Scientist: The target is bacterial small ribosomal subunit protein uS19: MARSLKKGPFADDHLLKKVDEAIAKNSRKPIKTWSRRSTIFPQFVGLTFLVHNGKIFNEVYVTDDMVGHKLGEFSPTRTYHGHGKDKAKK

The starting antibody Fv, numbered sequentially along each chain, is: VH: EVQLVQSGAEVKKPGSSVKVSCKASGYTFTGYIMHWVRQAPGQGLEWIGEIFPDKGETKYNQKFKDRATLTVDKSTSTAYMELSSLRSEDTAVYYCAREKYYGLVIIDDVWGQGTLVTVSS VL: DIQMTQSPSSVSASVGDRVTITCKASQSIDYIDAWYQQKPGKSPKLLIYKDNNLQSGVPSRFSDSGSGTDFTLTISSLQPEDFATYFCQQNLYYPVTFGGGTKVEIK

The predicted pose of the binder on its target:
Amino acid sequence: MARSLKKGPFADDHLLKKVDEAIAKNSRKPIKTWSRRSTIFPQFVGLTFLVHNGKIFNEVYVTDDMVGHKLGEFSPTRTYHGHGKDKAKK
Amino acid sequence: EVQLVQSGAEVKKPGSSVKVSCKASGYTFTGYIMHWVRQAPGQGLEWIGEIFPDKGETKYNQKFKDRATLTVDKSTSTAYMELSSLRSEDTAVYYCAREKYYGLVIIDDVWGQGTLVTVSS
Amino acid sequence: DIQMTQSPSSVSASVGDRVTITCKASQSIDYIDAWYQQKPGKSPKLLIYKDNNLQSGVPSRFSDSGSGTDFTLTISSLQPEDFATYFCQQNLYYPVTFGGGTKVEIK
Repeated sequence: MARSLKKGPFADDHLLKKVDEAIAKNSRKPIKTWSRRSTIFPQFVGLTFLVHNGKIFNEVYVTDDMVGHKLGEFSPTRTYHGHGKDKAKK
Repeated sequence: EVQLVQSGAEVKKPGSSVKVSCKASGYTFTGYIMHWVRQAPGQGLEWIGEIFPDKGETKYNQKFKDRATLTVDKSTSTAYMELSSLRSEDTAVYYCAREKYYGLVIIDDVWGQGTLVTVSS
Repeated sequence: DIQMTQSPSSVSASVGDRVTITCKASQSIDYIDAWYQQKPGKSPKLLIYKDNNLQSGVPSRFSDSGSGTDFTLTISSLQPEDFATYFCQQNLYYPVTFGGGTKVEIK
């Protein structure tokens, strides 16, 4: 399968800056973001995100098996109200 | 309702190892980071490390990274902390604590009762 | 590493007194301000966190304030059950660090 240019890994620049700063500072601070469409990159592993679902921010702790998925996959827009770390599971 | 119940006190000789257990109940064990913290007699609290039980991801205080091992057993909702090459200065009460995020604030909202580990010849 | 310097190390006070405990971070820590109470032989218990968020069952005489490097816990009118040791914690940066504690004793 030839990869479409639109299917290449994407992450919003503002999100990547926040991630780079968190890593550089050894920060445990949750990263608040509206960037549901951003791809989870390997350097995101071990960070906690507060991902907006259109109504609230859900906690998303990133694990290895989430790499390559979109952040929004772990902050659903429906009636599920689980805790952020519960939502980190697939 | 949420509880962390730790294993009983231990007396160890220098050079040996200890493994402290922390059984969680009343919540989804795999959804929360578990911290390990110790308190030597008359001293403050010292962070050993953390584990995320879902996949067993760990981070350690650099001071302990060569001697501490954090693990979990998801089937029993139990976290373990093993400390090797024990010295007398490792005598302390060892605690497990559950991490919770409240907005941007990070808290340890539930603590185990503590496990006294005494290292003496 | 971020050092949390807590003062005073102990305070002797009477029931009804206002008690103020301070915690100073060695570097600016944006917004975490969590305090724990520990009674002899017991584990730490979360008391209060940023913006006066009291844990369930914690009375309103406890309050917190601070930002940047300077944080305070205030007990507005000390009660007999408040004699304990109090710790602050920064949890925003690795490694996680705690203040050295403040023991509140009966005068």

Colleague: Every structure and every effect of a sequence change here is computed, not measured.

Scientist: Tell me whether VH Y32F with Y101F affects binding.

Colleague: It seems to: predicted binding weakens. VH Y101 in CDR-H3 lies against target P30, T48, E59 and K85 and hydrogen-bonds to T48. Phenylalanine keeps only E59, and the pose shifts. VH Y32 has only glancing contacts to lose, so the lost packing at 101 is the likelier cause.

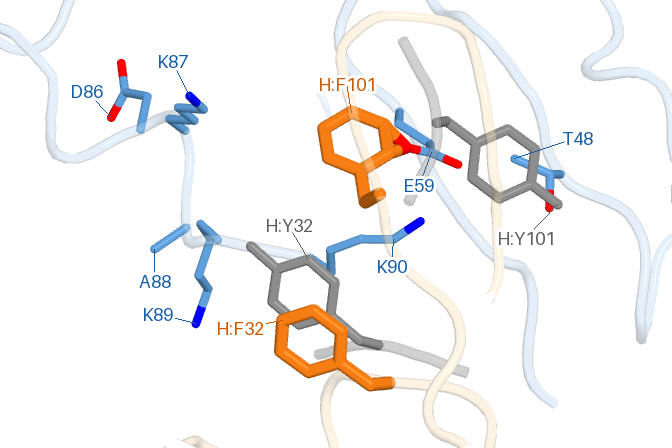
VH Y101F and Y32F, with old side chains gray and new ones orange, and target residues including T48, E59 and D86 blue. Throughout, dashed lines are the polar contacts of just the one model drawn; the description keeps to bonds found in a majority of the models.

Scientist: Is the VH F52Y, I106T variant a stronger or weaker binder than the parent?

Colleague: Weaker, by prediction. Tyrosine at VH 52 keeps target Y61 but loses T63. Threonine at VH 106 trades packing against target R28 and P30 for a hydrogen bond to R28, perhaps a poor substitute for nonpolar cover.

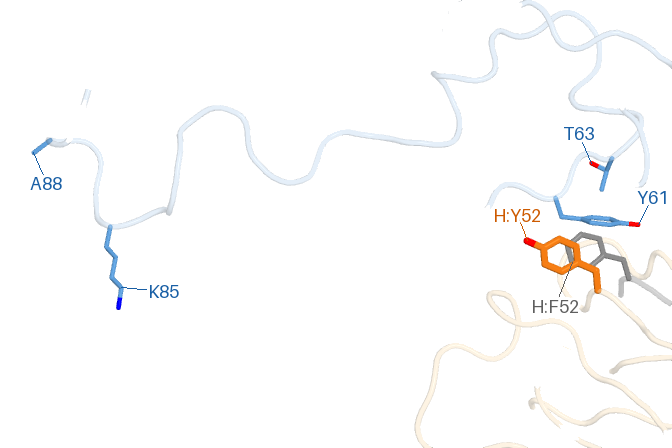
VH F52Y with target Y61, T63, K85 and A88.

Scientist: True or false: VH E57N with E99Y strengthens binding.

Colleague: False; modelled binding gets weaker. VH 57 still meets target T63, but the salt bridge from VH E99 to target R28 becomes a hydrogen bond, and the pose shifts. The arginine probably prefers a charged partner.

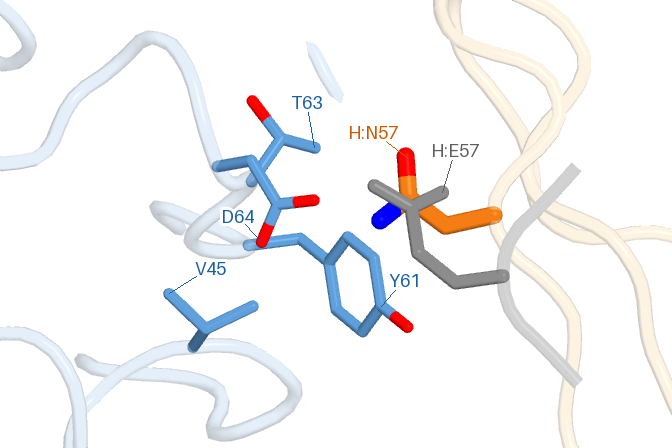
VH E57N with target V45, Y61, T63 and D64.

Scientist: Does VL Y31W with Y94D affect binding?

Colleague: Predicted binding weakens sharply. In the parent, VL Y31 rests against target K29, while VL Y94 contacts target N26 and R28 and hydrogen-bonds to both. The variant cannot be placed reliably, so its contacts offer no explanation.

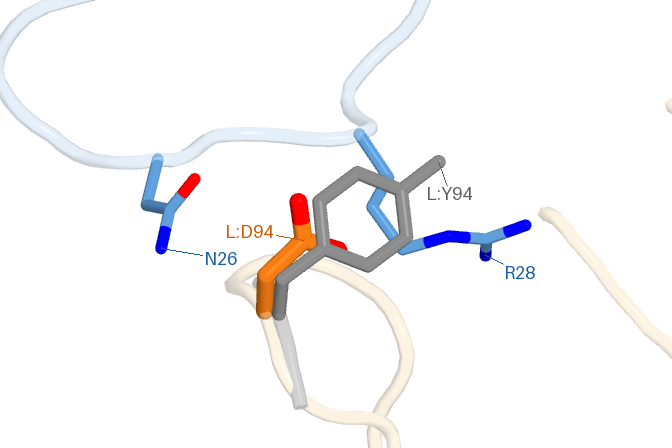
VL Y94D, overlaid on the parent's pose, with target N26 and R28.

Scientist: Is VH F52L with I106W stronger or weaker?

Colleague: Far weaker in the prediction, with no dependable pose. Leucine removes the ring lying against target Y61 and T63, and tryptophan may be too bulky beside target R28 and P30. Either could be responsible.

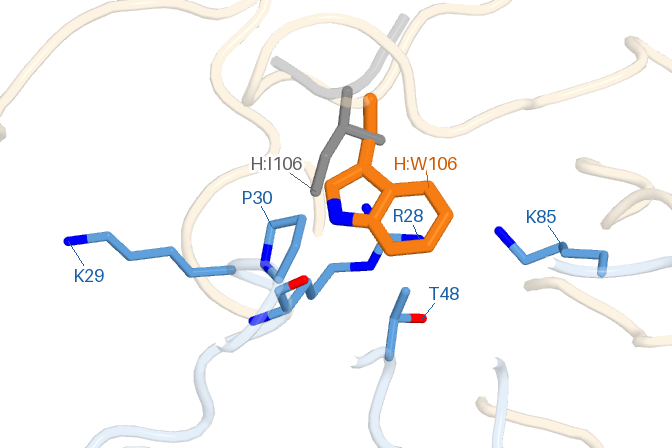
VH I106W, overlaid on the parent's pose, with target residues including R28 and P30.

Scientist: True or false: VH E99W with I106W strengthens binding.

Colleague: False; computed binding is much weaker, and the pose is uncertain. Both original residues contact target R28, so two large rings plausibly crowd it while removing a neutralizing charge.

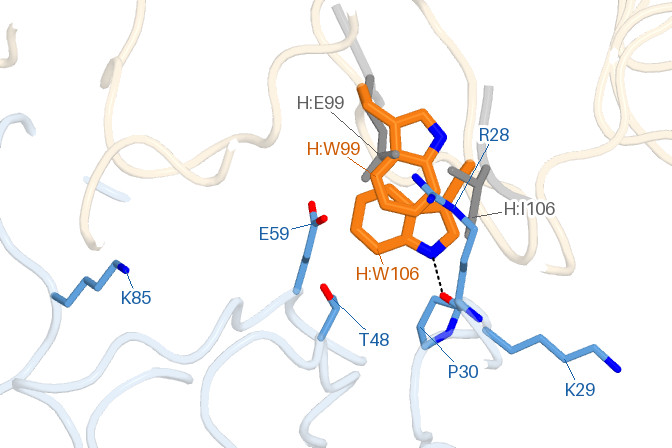
VH E99W and I106W with target residues including R28, K29 and P30.

Scientist: Tell me whether VH I33F with VL Y94Q changes binding.

Colleague: It seems to: predicted binding falls steeply. VH I33 in the parent touches target Y61 and K85, and VL Y94 covers target N26 and R28. Added bulk or lost aromatic cover could hurt, but no reliable structure emerges to tell which.

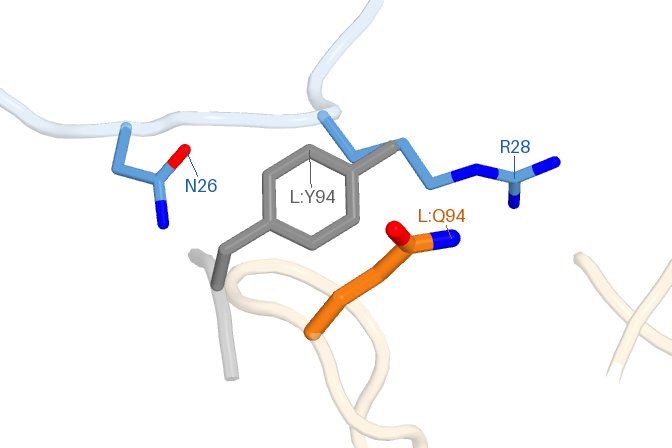
VL Y94Q with target N26 and R28.

Scientist: Is VH I33L with E57L stronger or weaker than the parent?

Colleague: Stronger, as modelled, and this variant becomes the parent. VH L33 keeps target Y61 and lets go of K85. In CDR-H2, VH 57 moves from target T63 to V45 and Y61, while VH K55 picks up T63. Leucine probably suits that nonpolar patch better than glutamate, though neither edit is tested alone.

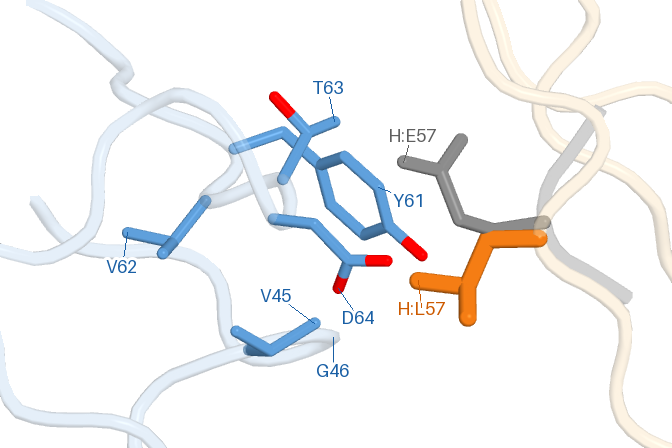
VH E57L with target residues including V45, Y61 and T63.

Scientist: True or false: VH I106Q with VL Y94L strengthens binding.

Colleague: False; it is predicted to weaken. Glutamine only grazes target R28, where isoleucine fits against it. Leucine keeps the backbone hydrogen bond to target N26 but loses the packing there. VL N91 also loses its backbone hydrogen bond with R28, and positive VH K59 approaches that arginine, suggesting a less hospitable pocket.

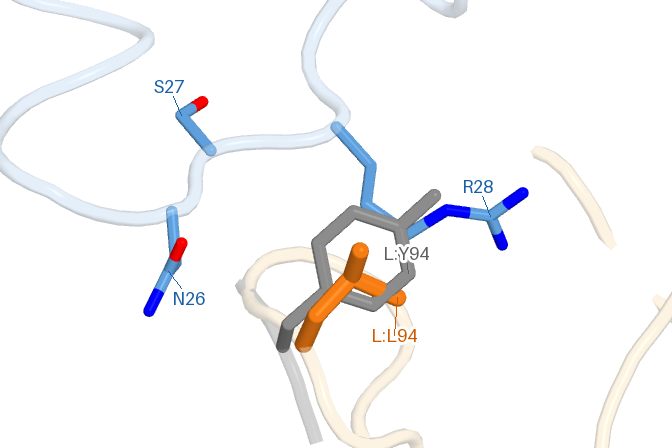
VL Y94L with target N26, S27 and R28.

Scientist: Does VH Y32N with E50T affect binding?

Colleague: Apparently so: computed binding weakens. VH 32 has no stable contact either way. Threonine at VH 50 gives up a salt bridge to target R28, and the backbone hydrogen bond between VL N91 and R28 goes too. Losing the acid is the likely cost.

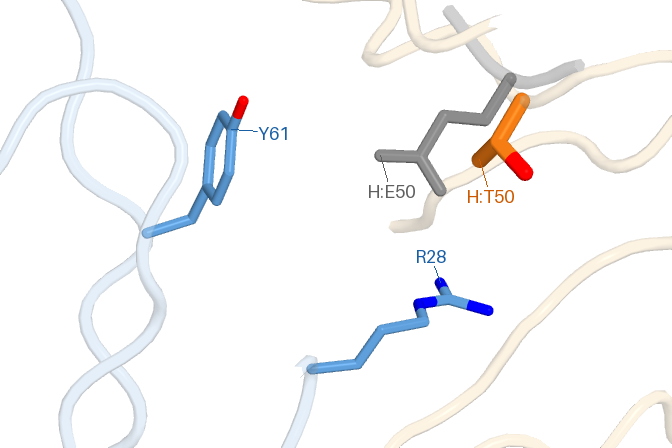
VH E50T with target R28 and Y61.

Scientist: Is VH F52Y with K55A stronger or weaker?

Colleague: Neither; it is predicted to be on par with the parent, which stays. Tyrosine retains both target Y61 and T63 this time. Alanine keeps target T63 but loses D65, suggesting that contact is dispensable here.

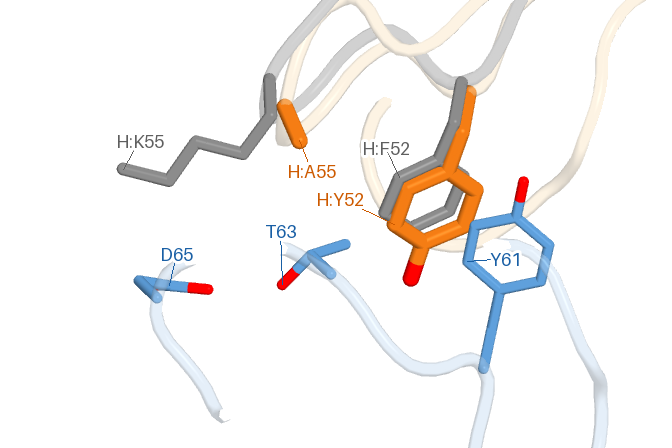
VH F52Y and K55A with target Y61, T63 and D65.

Scientist: True or false: VH E99Q with VL V96Y strengthens binding.

Colleague: False; expected binding is far weaker. Both new residues hydrogen-bond to target R28, and tyrosine packs against it as valine does. However, the VH E99 salt bridge and both VL N91 hydrogen bonds to R28 disappear. New neutral partners apparently cannot replace that arrangement.

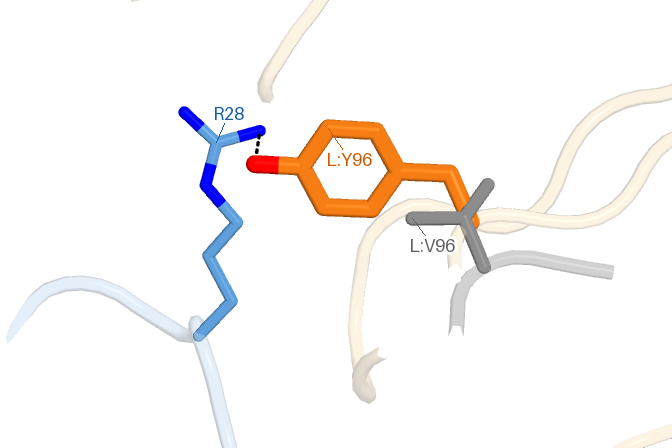
VL V96Y with target R28.

Scientist: Tell me whether VH L104D with VL N91Q affects binding.

Colleague: It doesn't appear to in the prediction, so the parent stays. Glutamine preserves both hydrogen bonds to target R28. Aspartate largely gives up leucine's contact with target P30 and L50, which may therefore contribute little.

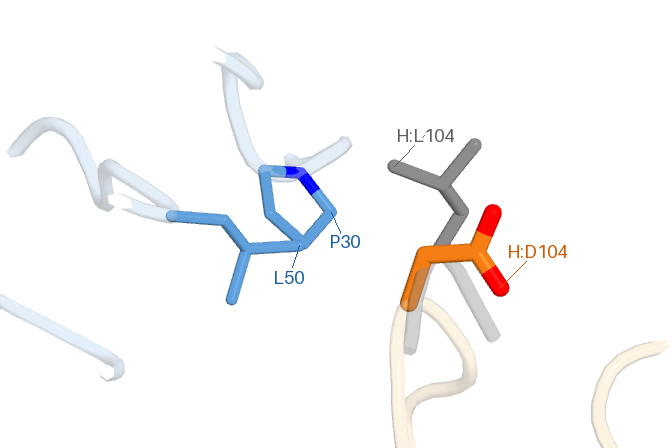
VH L104D with target P30 and L50.

Scientist: Is VH Y101L with L104D stronger or weaker?

Colleague: Stronger, by prediction, and both edits carry forward. VH L101 keeps target P30 and E59 but loses T48, hydrogen bond included, while VH D104 only skims P30 and L50. The pose shifts, and VL Y93 gains packing and a hydrogen bond with target K29. That distant gain may explain the result.

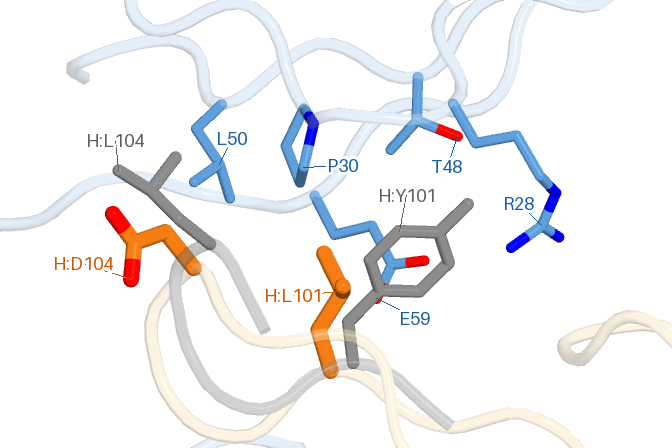
VH Y101L and L104D with target R28, P30, T48, L50 and E59.

Scientist: True or false: VH L33Q with VL Y93N strengthens binding.

Colleague: False; modelled binding gets weaker. Glutamine still meets target Y61, but the shorter asparagine loses tyrosine's hold on target K25, S27 and K29, probably the larger cost. VH L101 also slips off target P30.

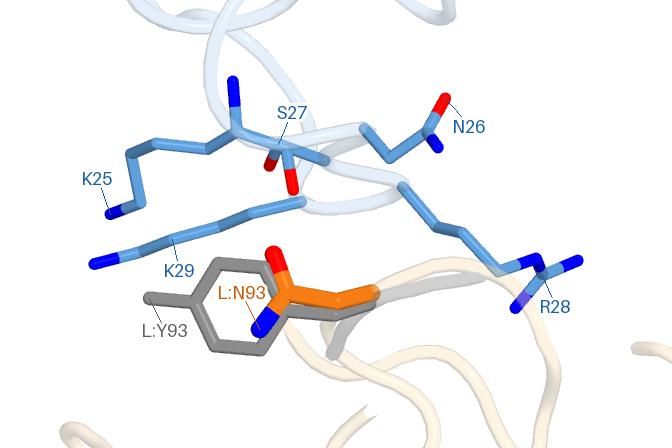
VL Y93N with target K25 through K29.

Scientist: Does VH L57N with L101Y affect binding?

Colleague: It seems to: predicted binding weakens greatly. Asparagine only brushes target V45 and Y61, where leucine sits snugly. Tyrosine regains target T48 and its hydrogen bond, yet that does not rescue the variant. Both leucines may matter, but their shares cannot be separated.

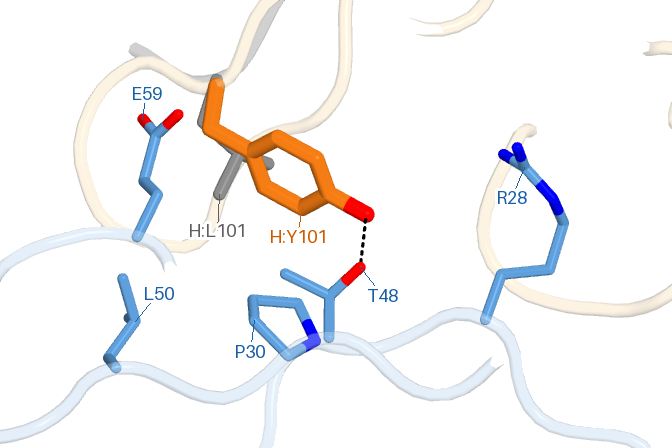
VH L101Y with target residues including P30, T48 and E59.

Scientist: Which design is best overall?

Colleague: The one carrying VH I33L, E57L, Y101L and L104D, with VL unchanged. It is predicted to bind far better than the start, with a confidently modelled interface: VH: EVQLVQSGAEVKKPGSSVKVSCKASGYTFTGYLMHWVRQAPGQGLEWIGEIFPDKGLTKYNQKFKDRATLTVDKSTSTAYMELSSLRSEDTAVYYCAREKLYGDVIIDDVWGQGTLVTVSS VL: DIQMTQSPSSVSASVGDRVTITCKASQSIDYIDAWYQQKPGKSPKLLIYKDNNLQSGVPSRFSDSGSGTDFTLTISSLQPEDFATYFCQQNLYYPVTFGGGTKVEIK

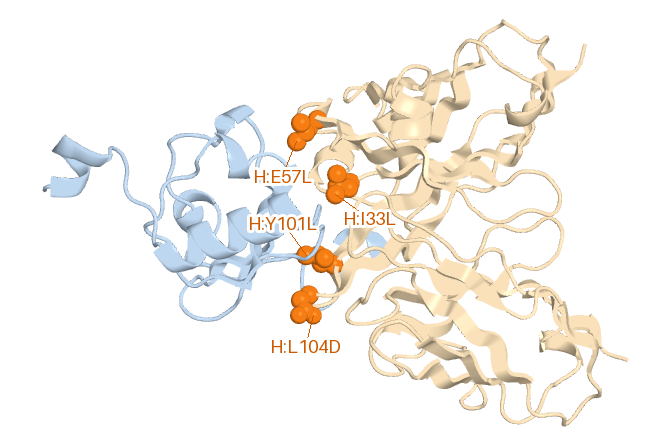
The final complex, with the target pale blue, the binder pale orange and the changed side chains as orange spheres.

Scientist: What does this target want from a binder?

Colleague: Above all, the predictions favor an acidic, closely fitted pocket for target R28. VH E50 and E99 supply salt bridges, VH H35 and VL N91 add hydrogen bonds, and VH I106, VL Y94 and VL V96 form the walls. Alongside it, VL L92 and Y94 bond to the target's backbone, VL D30 pairs with target K29, and tyrosine at VL 93 spans target K25, S27 and K29.

They also favor nonpolar cover around target V45, Y61 and T63, from leucines at VH 33 and 57 and an aromatic ring at VH 52, plus leucine at VH 101 against target P30 and E59. VH 55 and 104 seem more tolerant.

Because the edits come in pairs, each position's preference is an inference. Still, the predictions argue against removing either pocket acid, adding large rings around target R28, replacing the tyrosines at VL 93 and 94, or putting polar side chains at VH 57 and 106.